# Minibinder replacements against a HicB-like antitoxin

The target is the HicB-like antitoxin of toxin-antitoxin system domain-containing protein from Enterocloster bolteae.

Target sequence: MTFTYPAVFTPHKNDKGYHVTFPDLQCCEADGPDLEDAVEHAREAAYNWLYLEIEEKTFEFPPQTHMEDIRLEEGEFLKHIMVTVKLLPDND

Starting binder: SLKEIREYKEELERLERFINRHERRIRRAERALRAGGDAKHNIKRLRINNVFLRRAKRRYRKVKRKLKRAQ

The predicted pose of the binder on its target:
């Protein structure tokens, strides 16, 4: 099952890294020392967020907010993060 | 502003529900470990839930301080 969520990338003040937040995924955050790592870490964070919904048998997945409705601060930008969550046993 | 105060209060309510949800999930995983369930699986559940719980509690304290200053 594949999900797509917008993620807000906020540049660090003192280095080339980014902090990443998800408007639709409460308390889902990531951080990376460059863009490539920040994207990878964001995908992992979103995967773990959604993984818990499946493992706890809640199956409540938030709707995606349209990018045009997301307010950005100076220097911030958006990327869609795509996550595939398996409904089969883990590690297979 | 009054809008900021309302927004902070609404965020605190969402965080309370989120915190309660993850605390319940942690208790379930702990019970499963005590009952002799799959240790690797339940330790993973505990680890992931605790990441989100710690973030939510940290955010809760931050927002609560912001609300106090705005009032």
């Amino acid at each position: 099952m594949t999900f797509t969520y917008p993620a807000v990338f906020t540049p660090h003040k003192n280095d080339k890294g980014y902090h990443v937040t998800f408007p639709d995924l409460q308390c889902c955050e990531a951080d990376g020392p460059d863009l490539e790592d920040a994207v990878e870490h964001a995908r992992e964070a979103a995967y773990n967020w959604l993984y818990l919904e499946i493992e706890e048998k809640t199956f409540e997945f938030p709707p995606q907010t349209h990018m045009e409705d997301i307010r950005l601060e100076e220097g911030e930008f958006l990327k869609h993060i795509m996550v595939t969550v398996k409904l089969l046993p883990d590690n297979d | 502003s009054l809008k900021e105060i309302r927004e902070y209060k609404e965020e605190l309510e969402r965080l309370e529900r989120f915190i309660n949800r993850h605390e319940r999930r942690i208790r379930r995983a702990e019970r499963a470990l005590r009952a002799g369930g799959d240790a690797k699986h339940n330790i993973k559940r505990l680890r992931i839930n605790n990441v989100f719980l710690r973030r939510a509690k940290r955010r809760y304290r931050k927002v609560k301080r912001k609300l106090k200053r705005a009032q």

All structures and binding changes here are computed predictions, not laboratory measurements.

## Step 1: R14A/F18L

R14A/F18L, in the binder's first helix, is predicted to diminish binding sharply. Alanine gives up R14's hydrogen bond to the backbone of target Q26, while leucine still rests against the target loop at Q26 and C27. Binder R58 gains a salt bridge to target E29, but the starting design remains the incumbent.

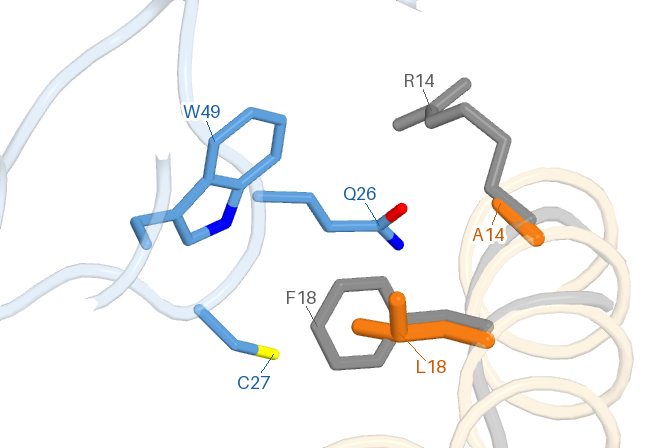
R14A/F18L beside target Q26, C27 and W49, with old side chains gray, new ones orange and target residues blue. In every panel, a dashed line is a polar contact in that particular model; only those that persist from model to model count as bonds in the text.

## Step 2: A56E

With A56E, in the second helix, the modelled interface deteriorates severely. The alanine only grazes target C27, and with glutamate the binder cannot be placed reliably. A larger, charged side chain may fit poorly here.

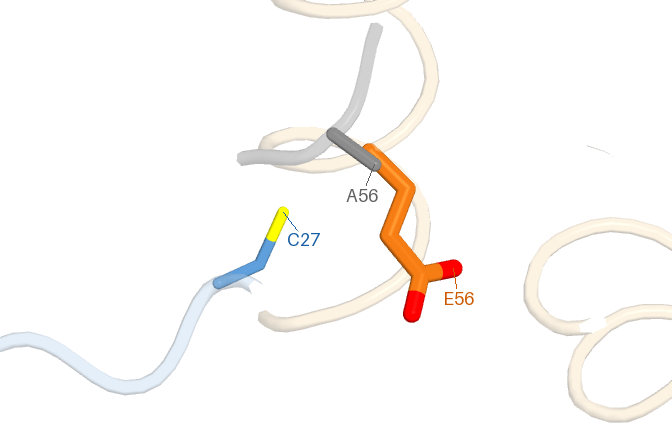
A56E beside target C27.

## Step 3: I48M/F52S

The predicted effect of I48M/F52S is strongly negative. In the incumbent, I48 lies against target N48, Y51 and L52, and F52 against target C27, C28, N48, W49 and L52. The variant has no dependable binding mode. Lost hydrophobic packing is a likely cause, though the replacements cannot be judged separately.

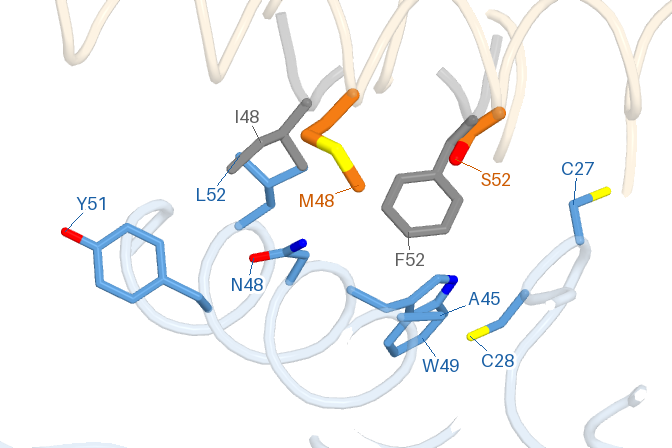
I48M/F52S among target C27, C28, N48, W49, Y51 and L52.

## Step 4: F18Y/F52L

F18Y/F52L is predicted to diminish binding greatly. Tyrosine keeps F18's packing and hydrogen-bonds to the backbone of target Q26, while R14 loses its own bond there. The smaller leucine reaches only target C27 and W49, so it may underfill the space F52 occupies.

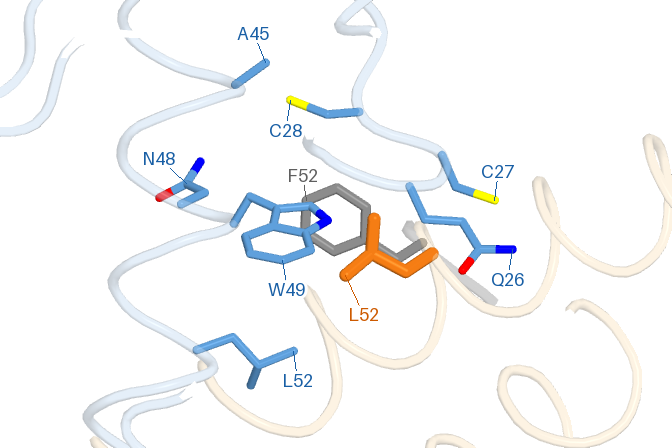
F52L near target C27, C28, N48, W49 and L52.

## Step 5: R21K/R59N

The modelled interface improves with R21K/R59N. In the first helix, lysine keeps R21's salt bridge to target E53 but drops the one to E60. In the second, R59 has no stable partner, whereas the shorter asparagine hydrogen-bonds to E29 on a target strand. That bond may help, although neither replacement is tested alone. Both enter the incumbent.

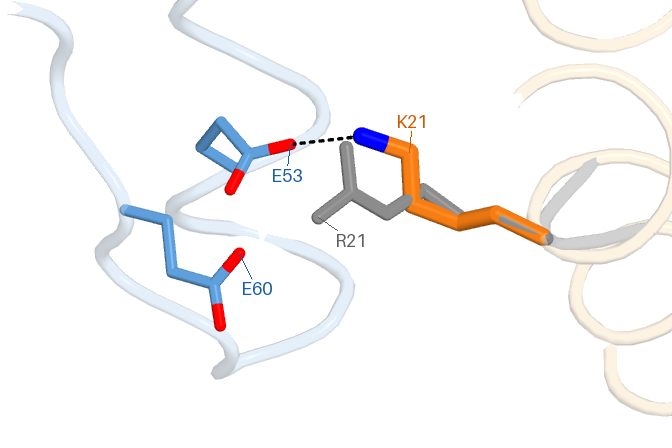
R21K beside target E53 and E60.

## Step 6: A56L

A56L has a strongly negative predicted effect. Leucine makes fuller contact with target C27 than alanine does, and R14's hydrogen bond shifts off the backbone of target Q26 to another part of that residue. Together with A56E, this suggests that the position has little room, whatever the polarity.

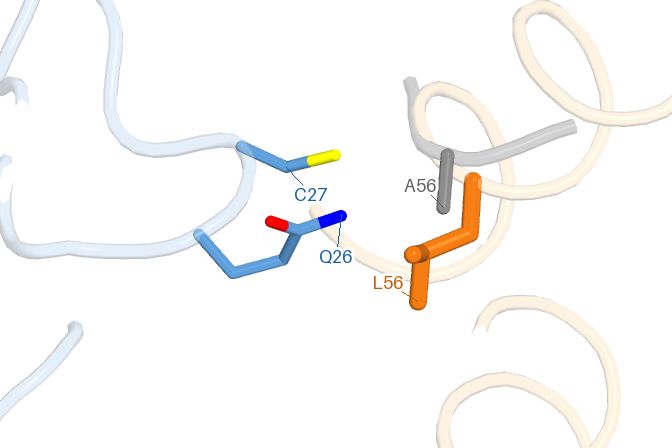
A56L beside target Q26 and C27.

## Step 7: R28Y/R55D

Under R28Y/R55D, the modelled interface deteriorates markedly. Tyrosine forfeits R28's salt bridge to target E56. In the incumbent, R55 bonds to the backbone of target C27 and lies against C27 and E29; aspartate hardly reaches either, and binder F52 also loses touch with C27. Removing positive charges and placing a negative one near E29 probably suits this acidic surface poorly.

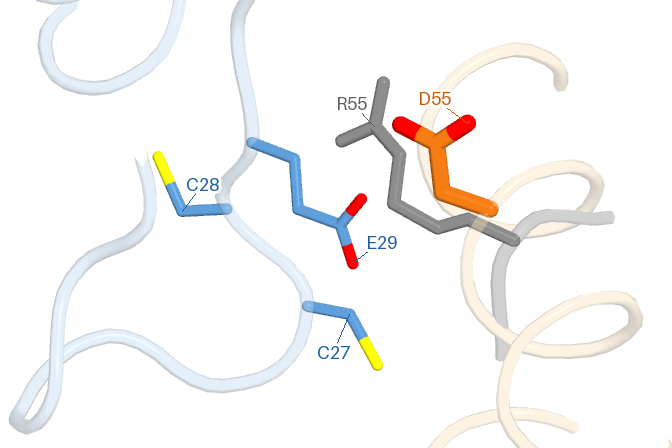
R55D beside target C27, C28 and E29.

## Step 8: R14F

R14F is predicted to diminish binding substantially. The ring rests on target Q26 but cannot donate the hydrogen bond that arginine makes to its backbone. Packing alone appears to be a poor substitute.

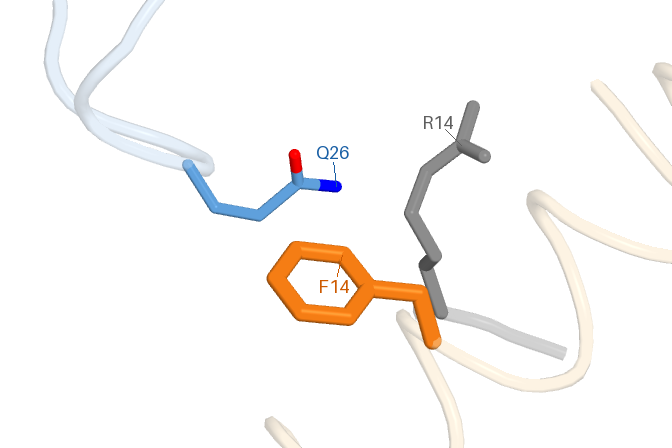
R14F beside target Q26.

## Step 9: F18L

On its own, F18L has a large negative predicted effect. Leucine still touches target Q26 and C27, but binder R14 and R55 lose their hydrogen bonds to the backbone of this loop. The phenylalanine may seat the loop so that those bonds can form. This replacement could also account for the result of step 1 without R14A.

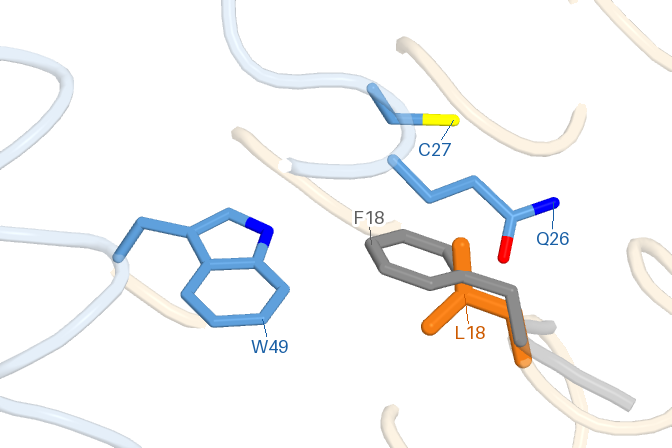
F18L near target Q26, C27 and W49.

## Step 10: R55N

R55N is predicted to boost binding. Asparagine keeps the hydrogen bond to the backbone of target C27 and the packing against that residue, while letting go of E29. Binder A56 now settles against C27, and F52 loses contact with it. A compact, neutral donor may let the helix fit this loop better. R55N joins R21K/R59N in the incumbent.

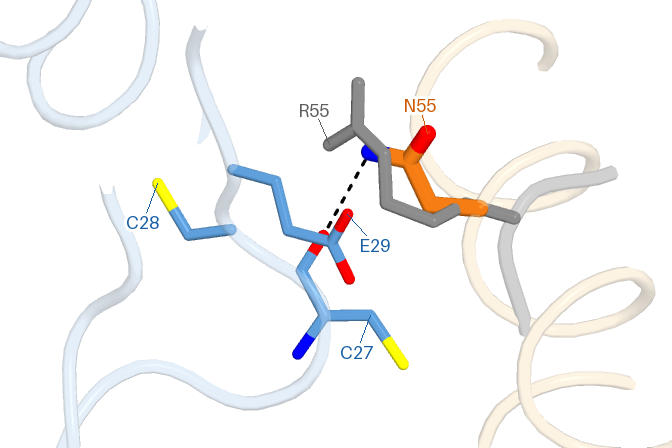
R55N beside target C27, C28 and E29.

## Step 11: R14Y/F52V

The modelled interface deteriorates badly with R14Y/F52V. Tyrosine lies on target Q26 without R14's backbone bond. Valine merely brushes target C27 and W49, where F52 packs against target C28, N48, W49 and L52. Binder R25 also loses its hydrogen bond to target T58. Either replacement could drive the decline.

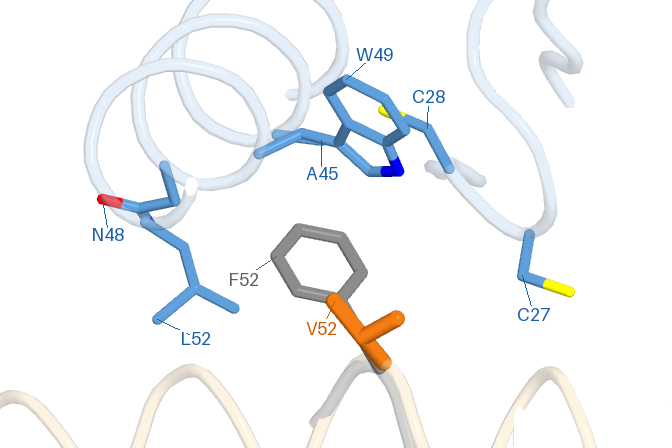
F52V near target C27, C28, N48, W49 and L52.

## Step 12: F18D

The predicted effect of F18D is negative. Aspartate retains contact with target Q26 but not C27, consistent with a preference for phenylalanine's broad, nonpolar face. The contacts do not explain why this penalty is milder than that of F18L on the earlier incumbent.

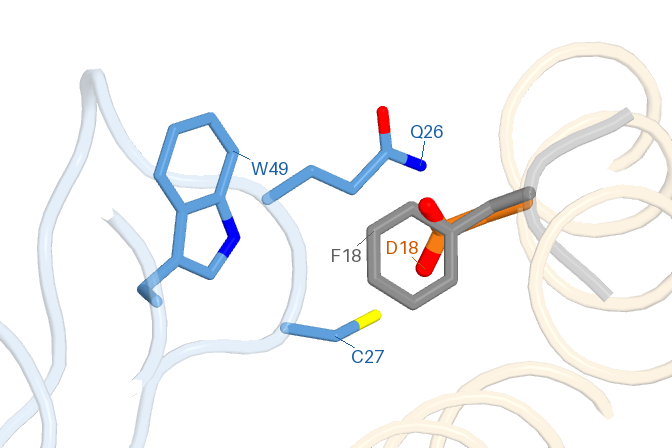
F18D near target Q26, C27 and W49.

## Step 13: R45G

R45G, in the second helix, leaves predicted binding essentially unchanged. Glycine gives up both the packing on target E55 and the salt bridge to target E56, and R25's bond to target T58 disappears too. These contacts seem dispensable, perhaps because binder H41 and R28 also engage those glutamates. The incumbent keeps R45.

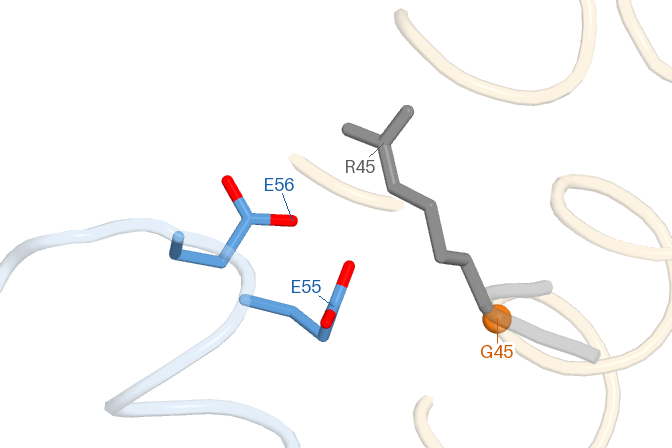
R45G beside target E55 and E56.

## Step 14: R25T/R58E

R25T/R58E is predicted to diminish binding. Threonine still touches target E56 but lacks R25's salt bridge to E53 and hydrogen bond to T58. Glutamate abolishes R58's salt bridge to target E29, and binder R45 stops packing on target E55. Poorer charge pairing at either replaced position is a plausible cause.

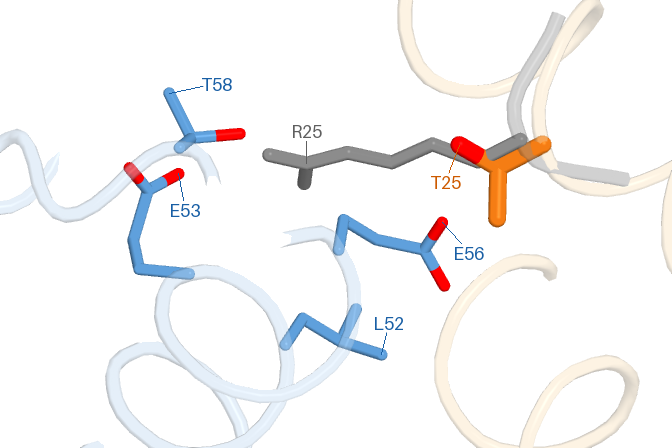
R25T near target L52, E53, E56 and T58.

## Step 15: F18Q/R25Y

With F18Q/R25Y, the modelled interface deteriorates. Glutamine preserves contact with target Q26 and C27, yet R14's backbone bond is lost. Tyrosine leans on target E56 without R25's links to E53 and T58. A new salt bridge from binder R45 to target E55 apparently does not compensate.

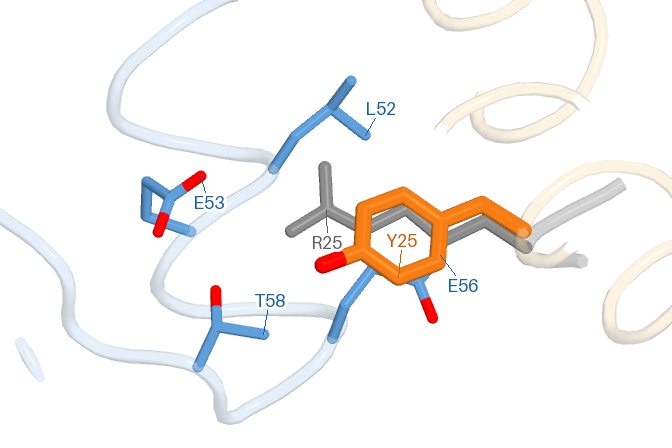
R25Y near target L52, E53, E56 and T58.

## Step 16: L15K

L15K, in the first helix, has a negative predicted effect. Leucine only skims target Q26 and C27, whereas lysine hydrogen-bonds to Q26 and packs against C27. However, neighbouring R14 loses its bond to the Q26 backbone, which may outweigh those gains.

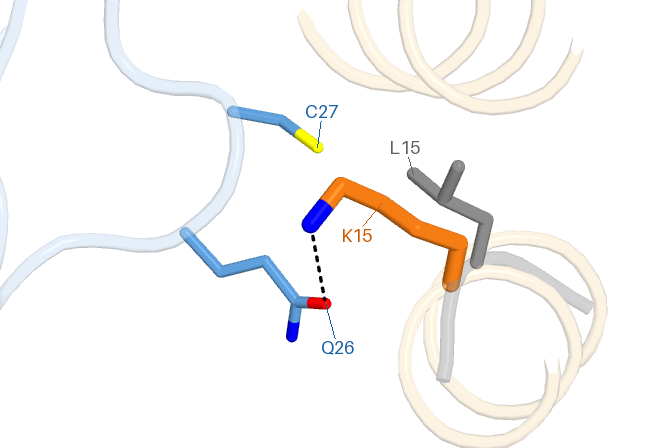
L15K beside target Q26 and C27.

## The final design

The best design overall is the incumbent from step 10, carrying R21K/R55N/R59N. It is predicted to bind better than the starting design, and its interface is modelled with confidence.

Final binder: SLKEIREYKEELERLERFINKHERRIRRAERALRAGGDAKHNIKRLRINNVFLRNAKRNYRKVKRKLKRAQ

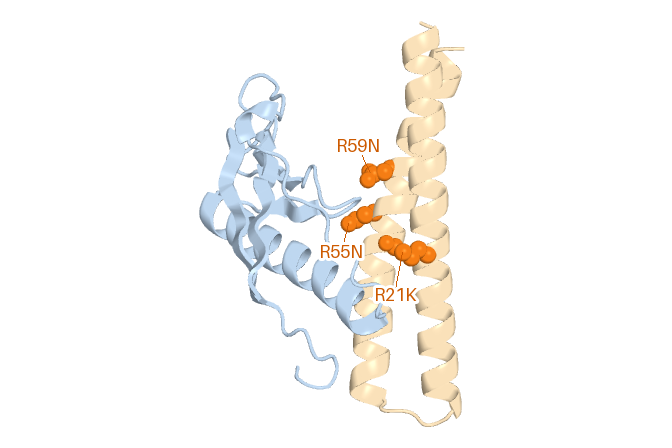
The whole final complex, with the target pale blue, the binder pale orange and the side chains that differ from the start as orange spheres.

## What this target wants from a binder

The predictions favor a hydrophobic centre, with binder F52 against target C28, N48, W49 and L52, and binder I48 against the target helix beside it. Every variant with a smaller residue at binder position 52 fares much worse, although each includes another replacement.

At the target's Q26–C28 loop, the predictions favor phenylalanine at binder position 18, a small alanine at 56, and hydrogen bonds to the loop's backbone from R14 and N55. They disfavor an aromatic ring at 14, leucine or aspartate at 18, larger side chains at 56 and lysine at 15.

Around this centre, the favored design pairs positive side chains with target glutamates: K21 and R25 with E53, R28 with E56, and R58 with E29, which also accepts a hydrogen bond from N59. Support for these comes from paired replacements, and not every charge is needed, since R45 appears dispensable and asparagine outperforms arginine at 55. The predictions argue against acidic residues near target E29, and against new contacts that cost the existing bonds to the loop's backbone.